Designing a minibinder against a YceI family protein

The target is a YceI family protein from Actinomycetota, and the sequence used here may be one domain of it.

Target sequence: MSIEAGTHKLGPSNGSLQVKTGKEGAAAKMGHNLVLGVNSWEATVEGGDSPSISLTADPESVEVISGEGGAKPLSDKDKGEIKKSITKKVLGGSQITFRSTSVEDNGAQMLAKGDLSIAGKSNSVSVPLSVSGGKISGSLSLSQKDFAIKQFSTMMGALKVSDQVEVVFEGQV

Starting design, a minibinder of 64 residues: QITLAEEDEYFELFYASRRRAAGLGEDEVSESFPEAVVEAFIEFIESSSDDELEEFAERARRAQ

Here is the predicted structure of the unmutated complex.
């Protein structure tokens, strides 16, 4: 499988970028598993013989799409407060970026390796990609600790957002 | 329906009430005390109406 030659511009109009968070702790029953959407982002995907991927995303554009679990459903007011916490306390003002260092076809999948920057801290990551029918997709499990992001905690430490979060990406190429 | 911010406040009030009922100062709680209180709080939330929760909170605030 391979990415069609040429430059492909991706964003919310022809793709999606989401973050899925978990919950843990003695009071995990009270917490919610969240699906967050990133509503302002742009990716440039180069296809052909020397494929590459770069992405930028605005941390202020994170919104809560849904929450599962908890003693009660999330209200719109709850979603607003969660957004403020994420953008002000967790992510800060630094732009989110990914820059590939290699994109290789290993037969079953493509593998994008590169530098991911979140909250002003960069780490090397590997993202398995599926490319089929003009669609590119992938997911990546991240440790918030690797980016010096402390787990969000409430109820005197009895309820935390899990350290591992899943980033899910797809777009049309 | 109570918000997440209200739940957090109610837990703090509930925790302080349980600590005082046990005769404990803030420095005297064991590491397991918060977890034990969590179980009681979950049961309290699940068995109470929104009105009952607010009545509890009002009483607990006045007891401070």
């Amino acid at each position: 499988m391979s990415i069609e030659a040429g430059t492909h511009k991706l964003g919310p109009s022809n793709g999606s970028l989401q973050v899925k968070t978990g919950k843990e702790g003695a009071a995990a029953k009270m917490g919610h598993n969240l699906v967050l959407g990133v509503n302002s982002w742009e990716a440039t995907v180069e296809g052909g013989d020397s494929p590459s991927i770069s992405l930028t995303a605005d941390p202020e554009s994170v919104e809560v799409i849904s929450g599962e679990g908890g003693a009660k459903p999330l209200s719109d007011k709850d979603k607003g407060e969660i957004k403020k916490s994420i953008t002000k306390k967790v992510l800060g003002g630094s732009q989110i970026t990914f820059r590939s260092t290699s994109v290789e076809d290993n037969g079953a999948q493509m593998l994008a390796k590169g530098d991911l920057s979140i909250a002003g801290k960069s780490n090397s990551v590997s993202v398995p990609l599926s490319v089929s029918g003009g669609k590119i997709s992938g997911s990546l499990s991240l440790s918030q600790k690797d980016f010096a992001i402390k787990q969000f905690s409430t109820m005197m430490g009895a309820l935390k957002v899990s350290d591992q979060v899943e980033v899910v990406f797809e777009g049309q190429v | 329906q109570i918000t997440l911010a209200e739940e957090d406040e109610y837990f703090e009030l509930f925790y302080a009430s349980r600590r005082r009922a046990a005769g404990l100062g803030e420095d005297e709680v064991s590491e397991s005390f918060p977890e034990a209180v969590v179980e009681a709080f979950i049961e309290f939330i699940e068995s109470s109406s929104d009105d009952e929760l607010e009545e509890f909170a009002e009483r607990a605030r006045r007891a401070q």

Every structure here, and every verdict on whether a change helps, harms or preserves binding, is computed rather than measured.

The starting design has three helices. At its N-terminus, Gln1 and Ile2 lie against target Lys72, while Leu4 rests on target Leu74 and Asp78 and makes a backbone hydrogen bond to that aspartate. Further along helix 1, the binder meets a target loop bearing Met155 and Met156. Binder Asp8 hydrogen-bonds to the backbone of the first methionine, Tyr15 touches the second, and Phe11 covers both.

On binder helix 2, Val38 sits against target Ala26 and Ala27, Phe41 against target Met155, and Ile42 and Ile45 against target Met30. Two salt bridges complete the interface, joining binder Glu46 to target Lys29 and binder Asp50, in helix 3, to target Lys72. Each variant is made from the best design so far and compared with it.

1. The first variant tries Q1L, T3N, L4Q and E46Q; binding to the target drops, per the model. No reliable pose emerges, so we can reason only from the old contacts. L4Q puts a polar amide where leucine lay against target Leu74, and E46Q removes the charge that paired with target Lys29. Binder Gln1 had leaned on target Lys72, while Thr3 only grazed target Lys77 and Asp78. The lost leucine and lost charge are plausible causes, but the four replacements cannot be separated. The starting design stays.

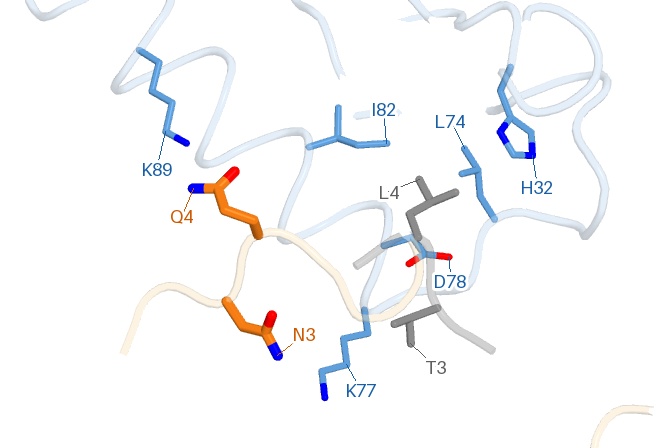
L4Q and T3N are laid onto the earlier design's pose, with old side chains in gray, new ones in orange, and target residues including Leu74, Lys77 and Asp78 in blue. Throughout, dashed lines are the polar contacts of just the one model drawn; some don't hold up in repeat predictions, and the text doesn't count them.

2. Owing to Y15H, E35D, V38A and I45V together, the modelled complex strengthens. All four side chains shrink, yet none loses its partner. Binder His15 still meets target Met156, Ala38 target Ala26 and Ala27, and Val45 target Met30. Binder Asp35 settles against target Ala26, which the glutamate hardly reached, and the unchanged binder Pro34 gains contact with target Met156. Less bulk may let the helices seat closer, though no single replacement can take the credit. All four are carried forward.

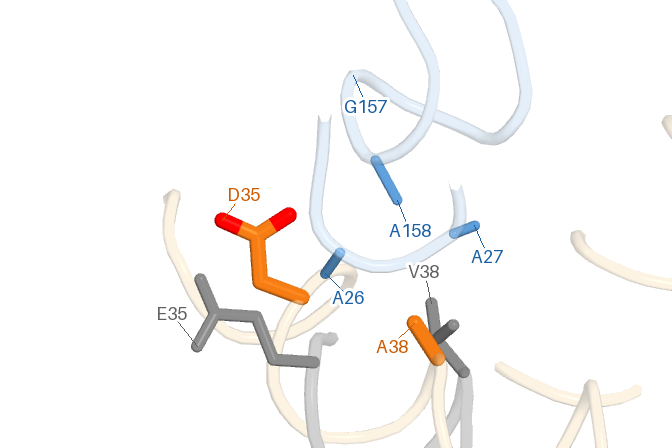
V38A and E35D are shown with target Ala26, Ala27, Gly157 and Ala158.

3. For I42V, the predicted effect on binding is strongly unfavorable. In the best design so far, binder Ile42 lies against Lys29 and Met30 on a target helix. Valine keeps the branched, nonpolar character but is one carbon smaller, and the variant cannot be placed on the target with confidence. The extra reach of isoleucine probably improves the fit here. Ile42 is kept.

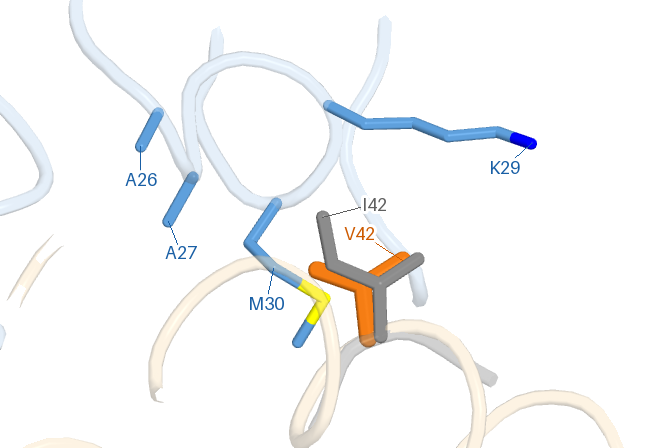
I42V is laid onto the earlier design's pose beside target Ala26, Ala27, Lys29 and Met30.

4. This variant tries D8A, S17Q and P34F; predicted binding rises. Binder Phe34 reaches target Ala158 as well as Met156, which the proline already touched. Binder Ala8 gives up the hydrogen bond to the target Met155 backbone and only brushes that residue and Thr154. Binder position 17 has no lasting contact before or after. Elsewhere, binder Asp35, Ala38 and Phe41 ease away from target Ala26, Ala27 and Met155, respectively, while binder Phe11 gains target Ala158. These mixed changes do not reveal the source of the gain. All three replacements are carried forward.

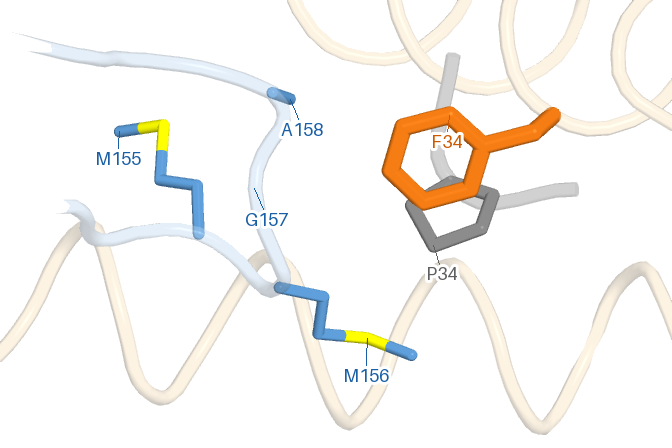
P34F is shown with target Met155, Met156, Gly157 and Ala158.

5. With E7Q, the complex is predicted to strengthen. Binder Glu7 only skimmed target Met30, Ala71 and Met155, whereas Gln7 settles onto Met30, and binder Phe41 regains its contact with target Met155. Glutamine is about the size of glutamate but uncharged, so a reasonable inference is that it costs less to draw out of water and place beside methionines. E7Q joins the best design so far.

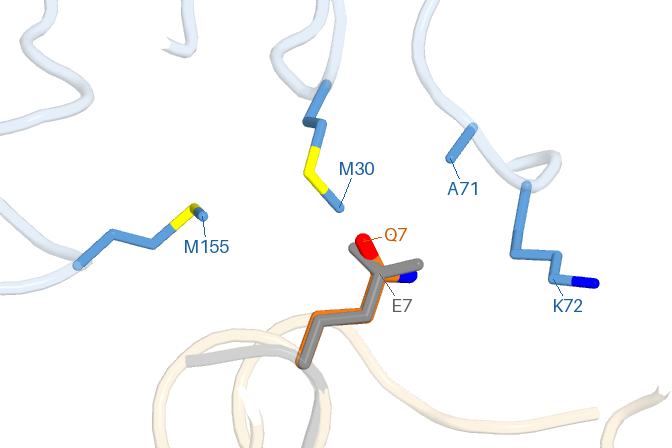
E7Q is shown with target Met30, Ala71, Lys72 and Met155.

6. For F34E, the computed effect on binding is roughly nil. The binder's ring lay on target Met156 and Ala158, and the glutamate finds no stable partner. Binder Ile42 also loses a contact with target Ala27. That so little follows suggests that the ring is dispensable, even though it touches the target. The best design so far keeps Phe34.

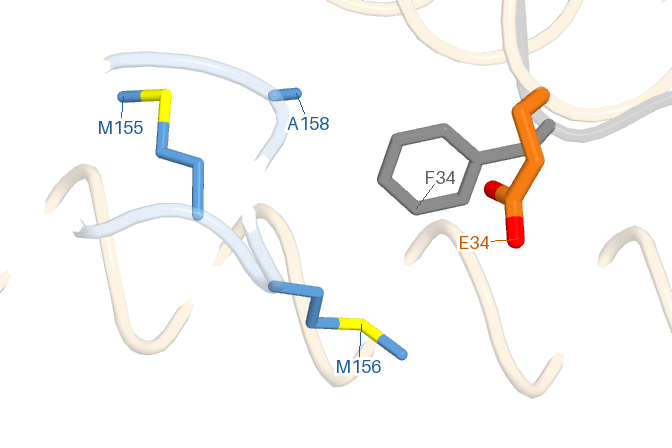
F34E is shown with target Met155, Met156 and Ala158.

7. Next come T3Y, A38W and F41Y; binding drops sharply, per the model, and no dependable pose is found. Beforehand, binder Thr3 rested on target Lys77, Ala38 on target Ala26, and Phe41 on target Met30 and Met155. Tryptophan may be too large for the space alanine filled, and the Tyr41 hydroxyl may sit poorly between methionines, but neither is tested alone. The variant is set aside.

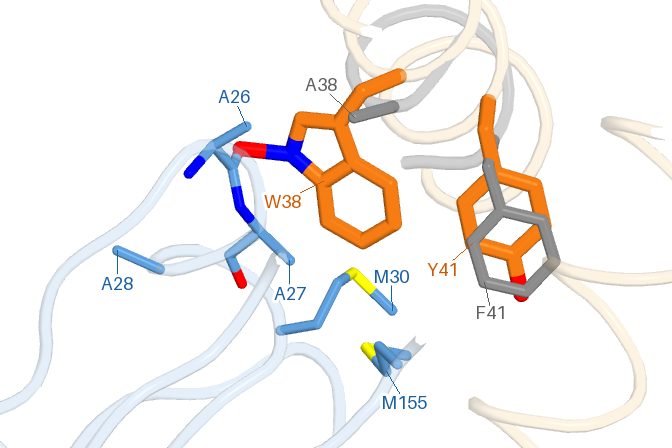
A38W and F41Y are shown with target Ala26, Ala27, Met30 and Met155.

8. Owing to Q1G, Q7Y and I42V, the modelled complex weakens. Binder Gln1 had lain along target Lys72 and hydrogen-bonded to the backbone of target Pro73, and glycine does neither. Binder Tyr7 keeps target Met30 and adds Lys72, and binder Leu4 gains target Ile82. Binder Val42 touches target Ala27, Lys29 and Met30, just as isoleucine did. Variant 3 makes I42V a suspect, but valine can evidently reach the same partners in this setting, so any cost may lie in how snugly it fits. None of these replacements is kept.

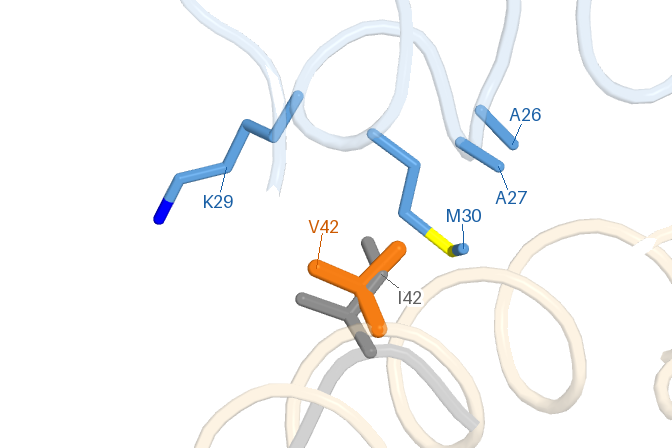
I42V is shown with target Ala26, Ala27, Lys29 and Met30.

9. For Q1M, L4R and D50T, the expected effect on binding is strongly unfavorable. Binder Met1 stays on target Lys72 but lacks the hydrogen bond to Pro73, and binder Thr50 loses the salt bridge to that lysine. Binder Arg4 keeps the packing and backbone hydrogen bond with target Asp78, but trades contact with target Leu74 for a hydrogen bond to His32. Binder Gln7 gains target Met155. The new contacts apparently fail to repay the losses, and the best design so far is unchanged.

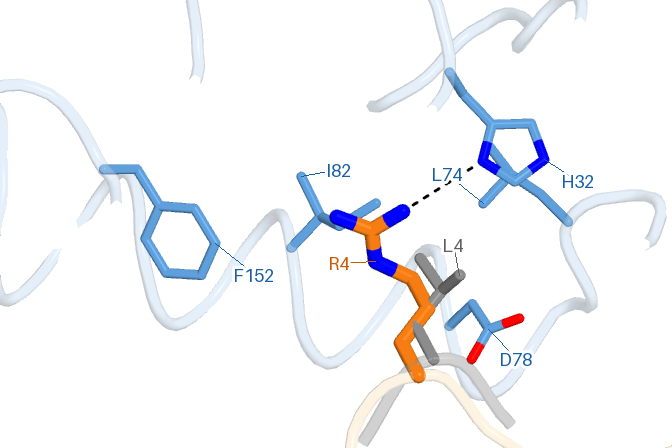
L4R is shown with target His32, Leu74, Asp78 and Ile82.

10. This variant tries F11W; computed binding drops. Binder Trp11 touches target Met155, Met156 and Ala158, as phenylalanine did, and even adds a hydrogen bond to the Met155 backbone. The contacts therefore do not explain the result, although the larger ring may fit the loop less comfortably. Phe11 stays.

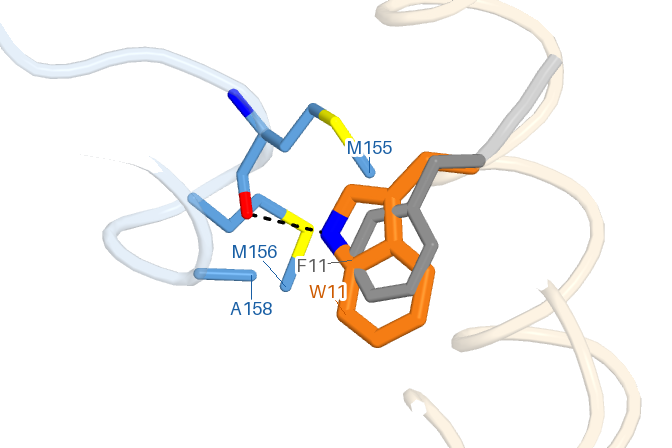
F11W is shown with target Met155, Met156 and Ala158.

11. With Q7D, the complex is predicted to weaken greatly. Binder Asp7 leaves target Met30, touches Met155 and forms a salt bridge with Lys72. Binder Leu4 gains target Ile82, but binder Gln1 loses its hydrogen bond to target Pro73, and binder Phe41 parts from target Met155. Both acids have now fared worse than glutamine at position 7, which suggests that negative charge is costly near these methionines even when a lysine can pair with it. Gln7 is retained.

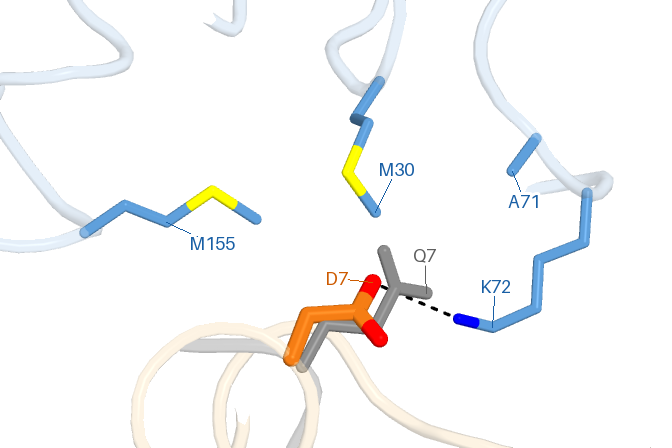
Q7D is shown with target Met30, Ala71, Lys72 and Met155.

12. For A8H, F34Y and F41L, the predicted effect on binding is strongly unfavorable, and the binder's placement becomes uncertain. Histidine adds bulk where binder Ala8 just reached target Thr154 and Met155. Tyrosine adds a hydroxyl to the ring that met target Met156 and Ala158, and leucine removes the ring that spanned target Met30 and Met155. Since binder position 34 tolerated glutamate, suspicion leans toward the other two replacements, without proof. Nothing is carried forward.

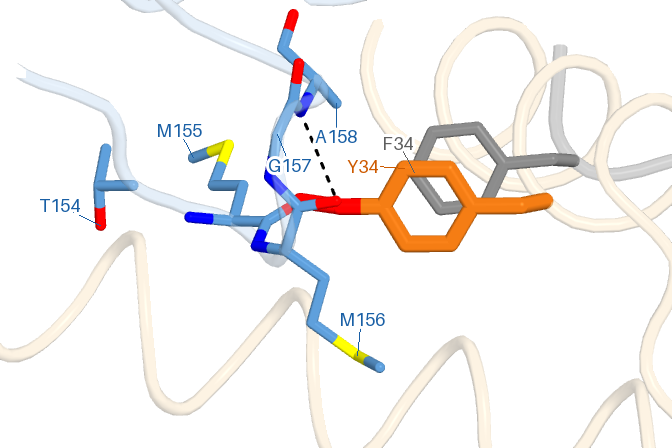
F34Y is shown with target Thr154, Met155, Met156 and Ala158.

13. Here F11T, F41I and E46K are tried; modelled binding falls steeply, with no trustworthy pose. The binder loses both aromatic rings that lay against target Met155. E46K also turns the partner of target Lys29 positive, so repulsion may replace attraction. Any of the three could contribute, and the variant is dropped.

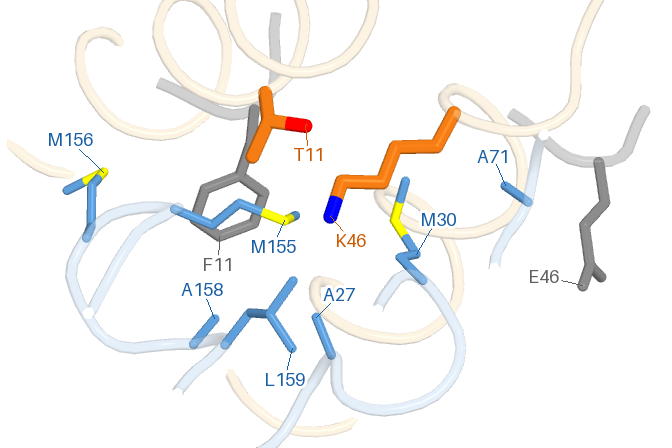
F11T and E46K are laid onto the earlier design's pose, with target residues including Met30, Met155, Met156 and Ala158.

14. With F34Q, the complex is expected to hold about as well as before. Binder Gln34 only grazes target Met156, where phenylalanine covered both it and Ala158. Binder Phe11 loses target Ala158, and binder Phe41 loses target Met155. As with glutamate, a polar side chain at position 34 costs little, and not every lost contact matters. The best design so far stands.

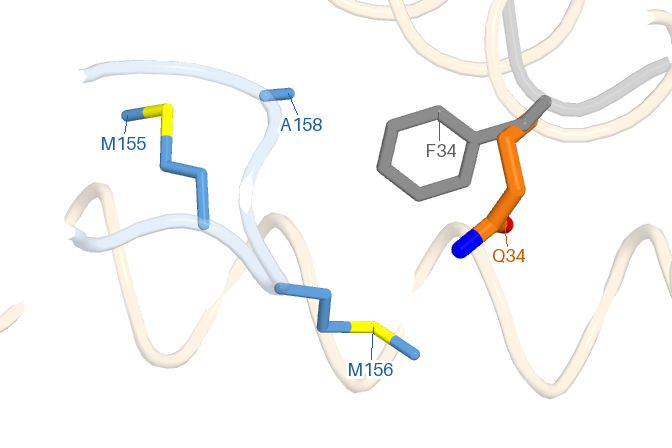
F34Q is shown with target Met155, Met156 and Ala158.

15. For Q1L, L4V, D35I and F41Y, the computed effect on binding is strongly unfavorable. Binder Leu1 touches target Lys72 and Pro73 but lacks glutamine's hydrogen bond. Binder Val4 keeps its contacts with target Asp78 yet falls short of Leu74, and binder Tyr41 keeps target Met155 but loses Met30. Binder position 35 scarcely meets target Ala26 either way. The lost nonpolar contacts are plausible causes, though neither is isolated. These replacements are not kept.

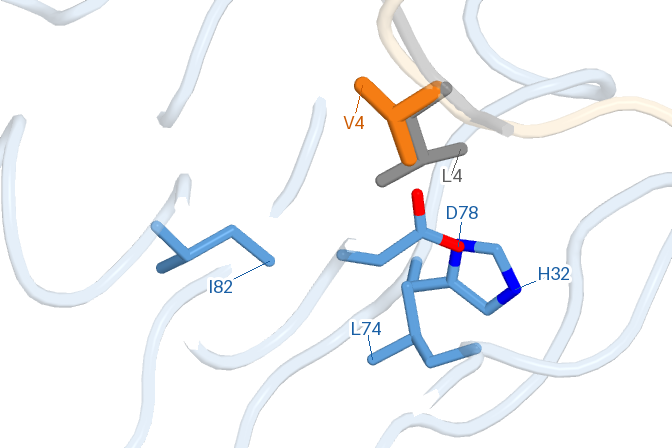
L4V is shown with target His32, Leu74, Asp78 and Ile82.

16. This variant tries L4V, F11Y, E12F and E46R; binding drops sharply, per the model, and the pose is unresolved. Valine shortens the side chain that reached target Leu74, and tyrosine brings a hydroxyl to the ring on the target's Met155 loop. Phenylalanine replaces a glutamate that lay against target Met156, and arginine reverses the charge facing target Lys29. Blame cannot be assigned from this variant alone, and it is set aside.

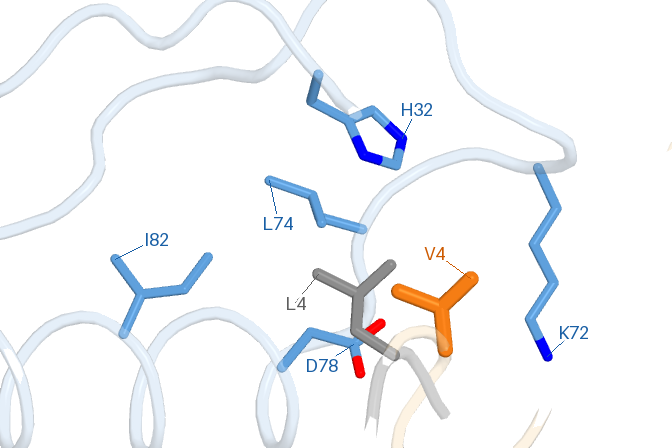
L4V is shown with target His32, Lys72, Leu74, Asp78 and Ile82.

17. Owing to E12F alone, the predicted complex weakens greatly, and no convincing pose remains. An aromatic ring might seem a natural partner for target Met156, so the old contact does not explain the loss. Perhaps the ring crowds the loop, or the glutamate helps the binder's own helix. This replacement could account for much of the result in variant 16, without clearing its companions there. Binder Glu12 stays.

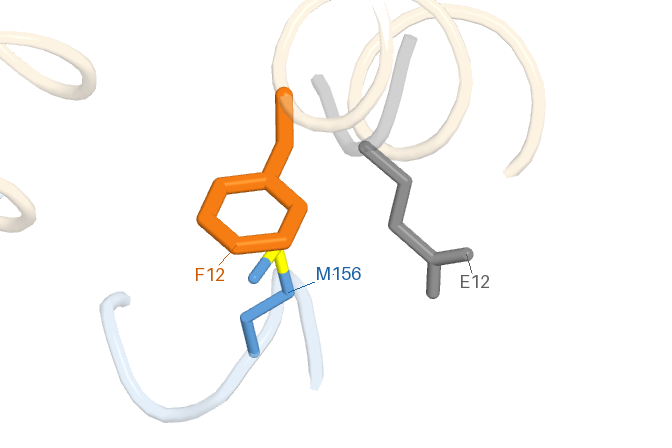
E12F is laid onto the earlier design's pose beside target Met156.

The best design overall is variant 5, which carries E7Q, D8A, Y15H, S17Q, P34F, E35D, V38A and I45V. It is predicted to bind far better than the starting design, and its interface is modelled with confidence.

Final sequence: QITLAEQAEYFELFHAQRRRAAGLGEDEVSESFFDAVAEAFIEFVESSSDDELEEFAERARRAQ

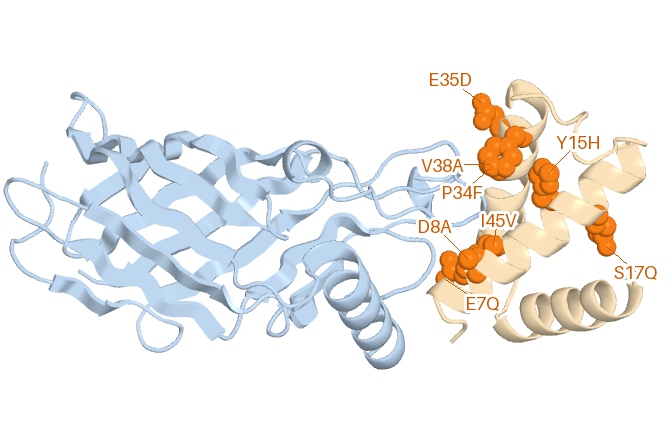
The whole final complex is shown with the target in pale blue, the binder in pale orange, and side chains that differ from the start as orange spheres.

What does this target want from a binder? The predictions favor well-fitted, mostly nonpolar cover for target Met30, Met155 and Met156, supplied by binder Gln7, Phe11, Phe41, Ile42 and Val45, with Glu12 and His15 alongside. Single replacements give the firmest guidance on the binder: neutral glutamine over an acid at 7, phenylalanine over tryptophan at 11, glutamate over phenylalanine at 12, and isoleucine over valine at 42. Position 34 is permissive, taking phenylalanine, glutamate or glutamine about equally well.

More tentatively, since the evidence comes from combined replacements, the predictions favor phenylalanine at binder position 41, small side chains at 38 and 45, and a leucine at 4 that reaches target Leu74. They also favor keeping binder Gln1 for its hydrogen bond to target Pro73, and acids at binder positions 46 and 50 opposite target Lys29 and Lys72. They weigh against enlarging side chains at 11, 12 or 38, reversing the charge at 46, and giving up an existing nonpolar fit for a new hydrogen bond or salt bridge.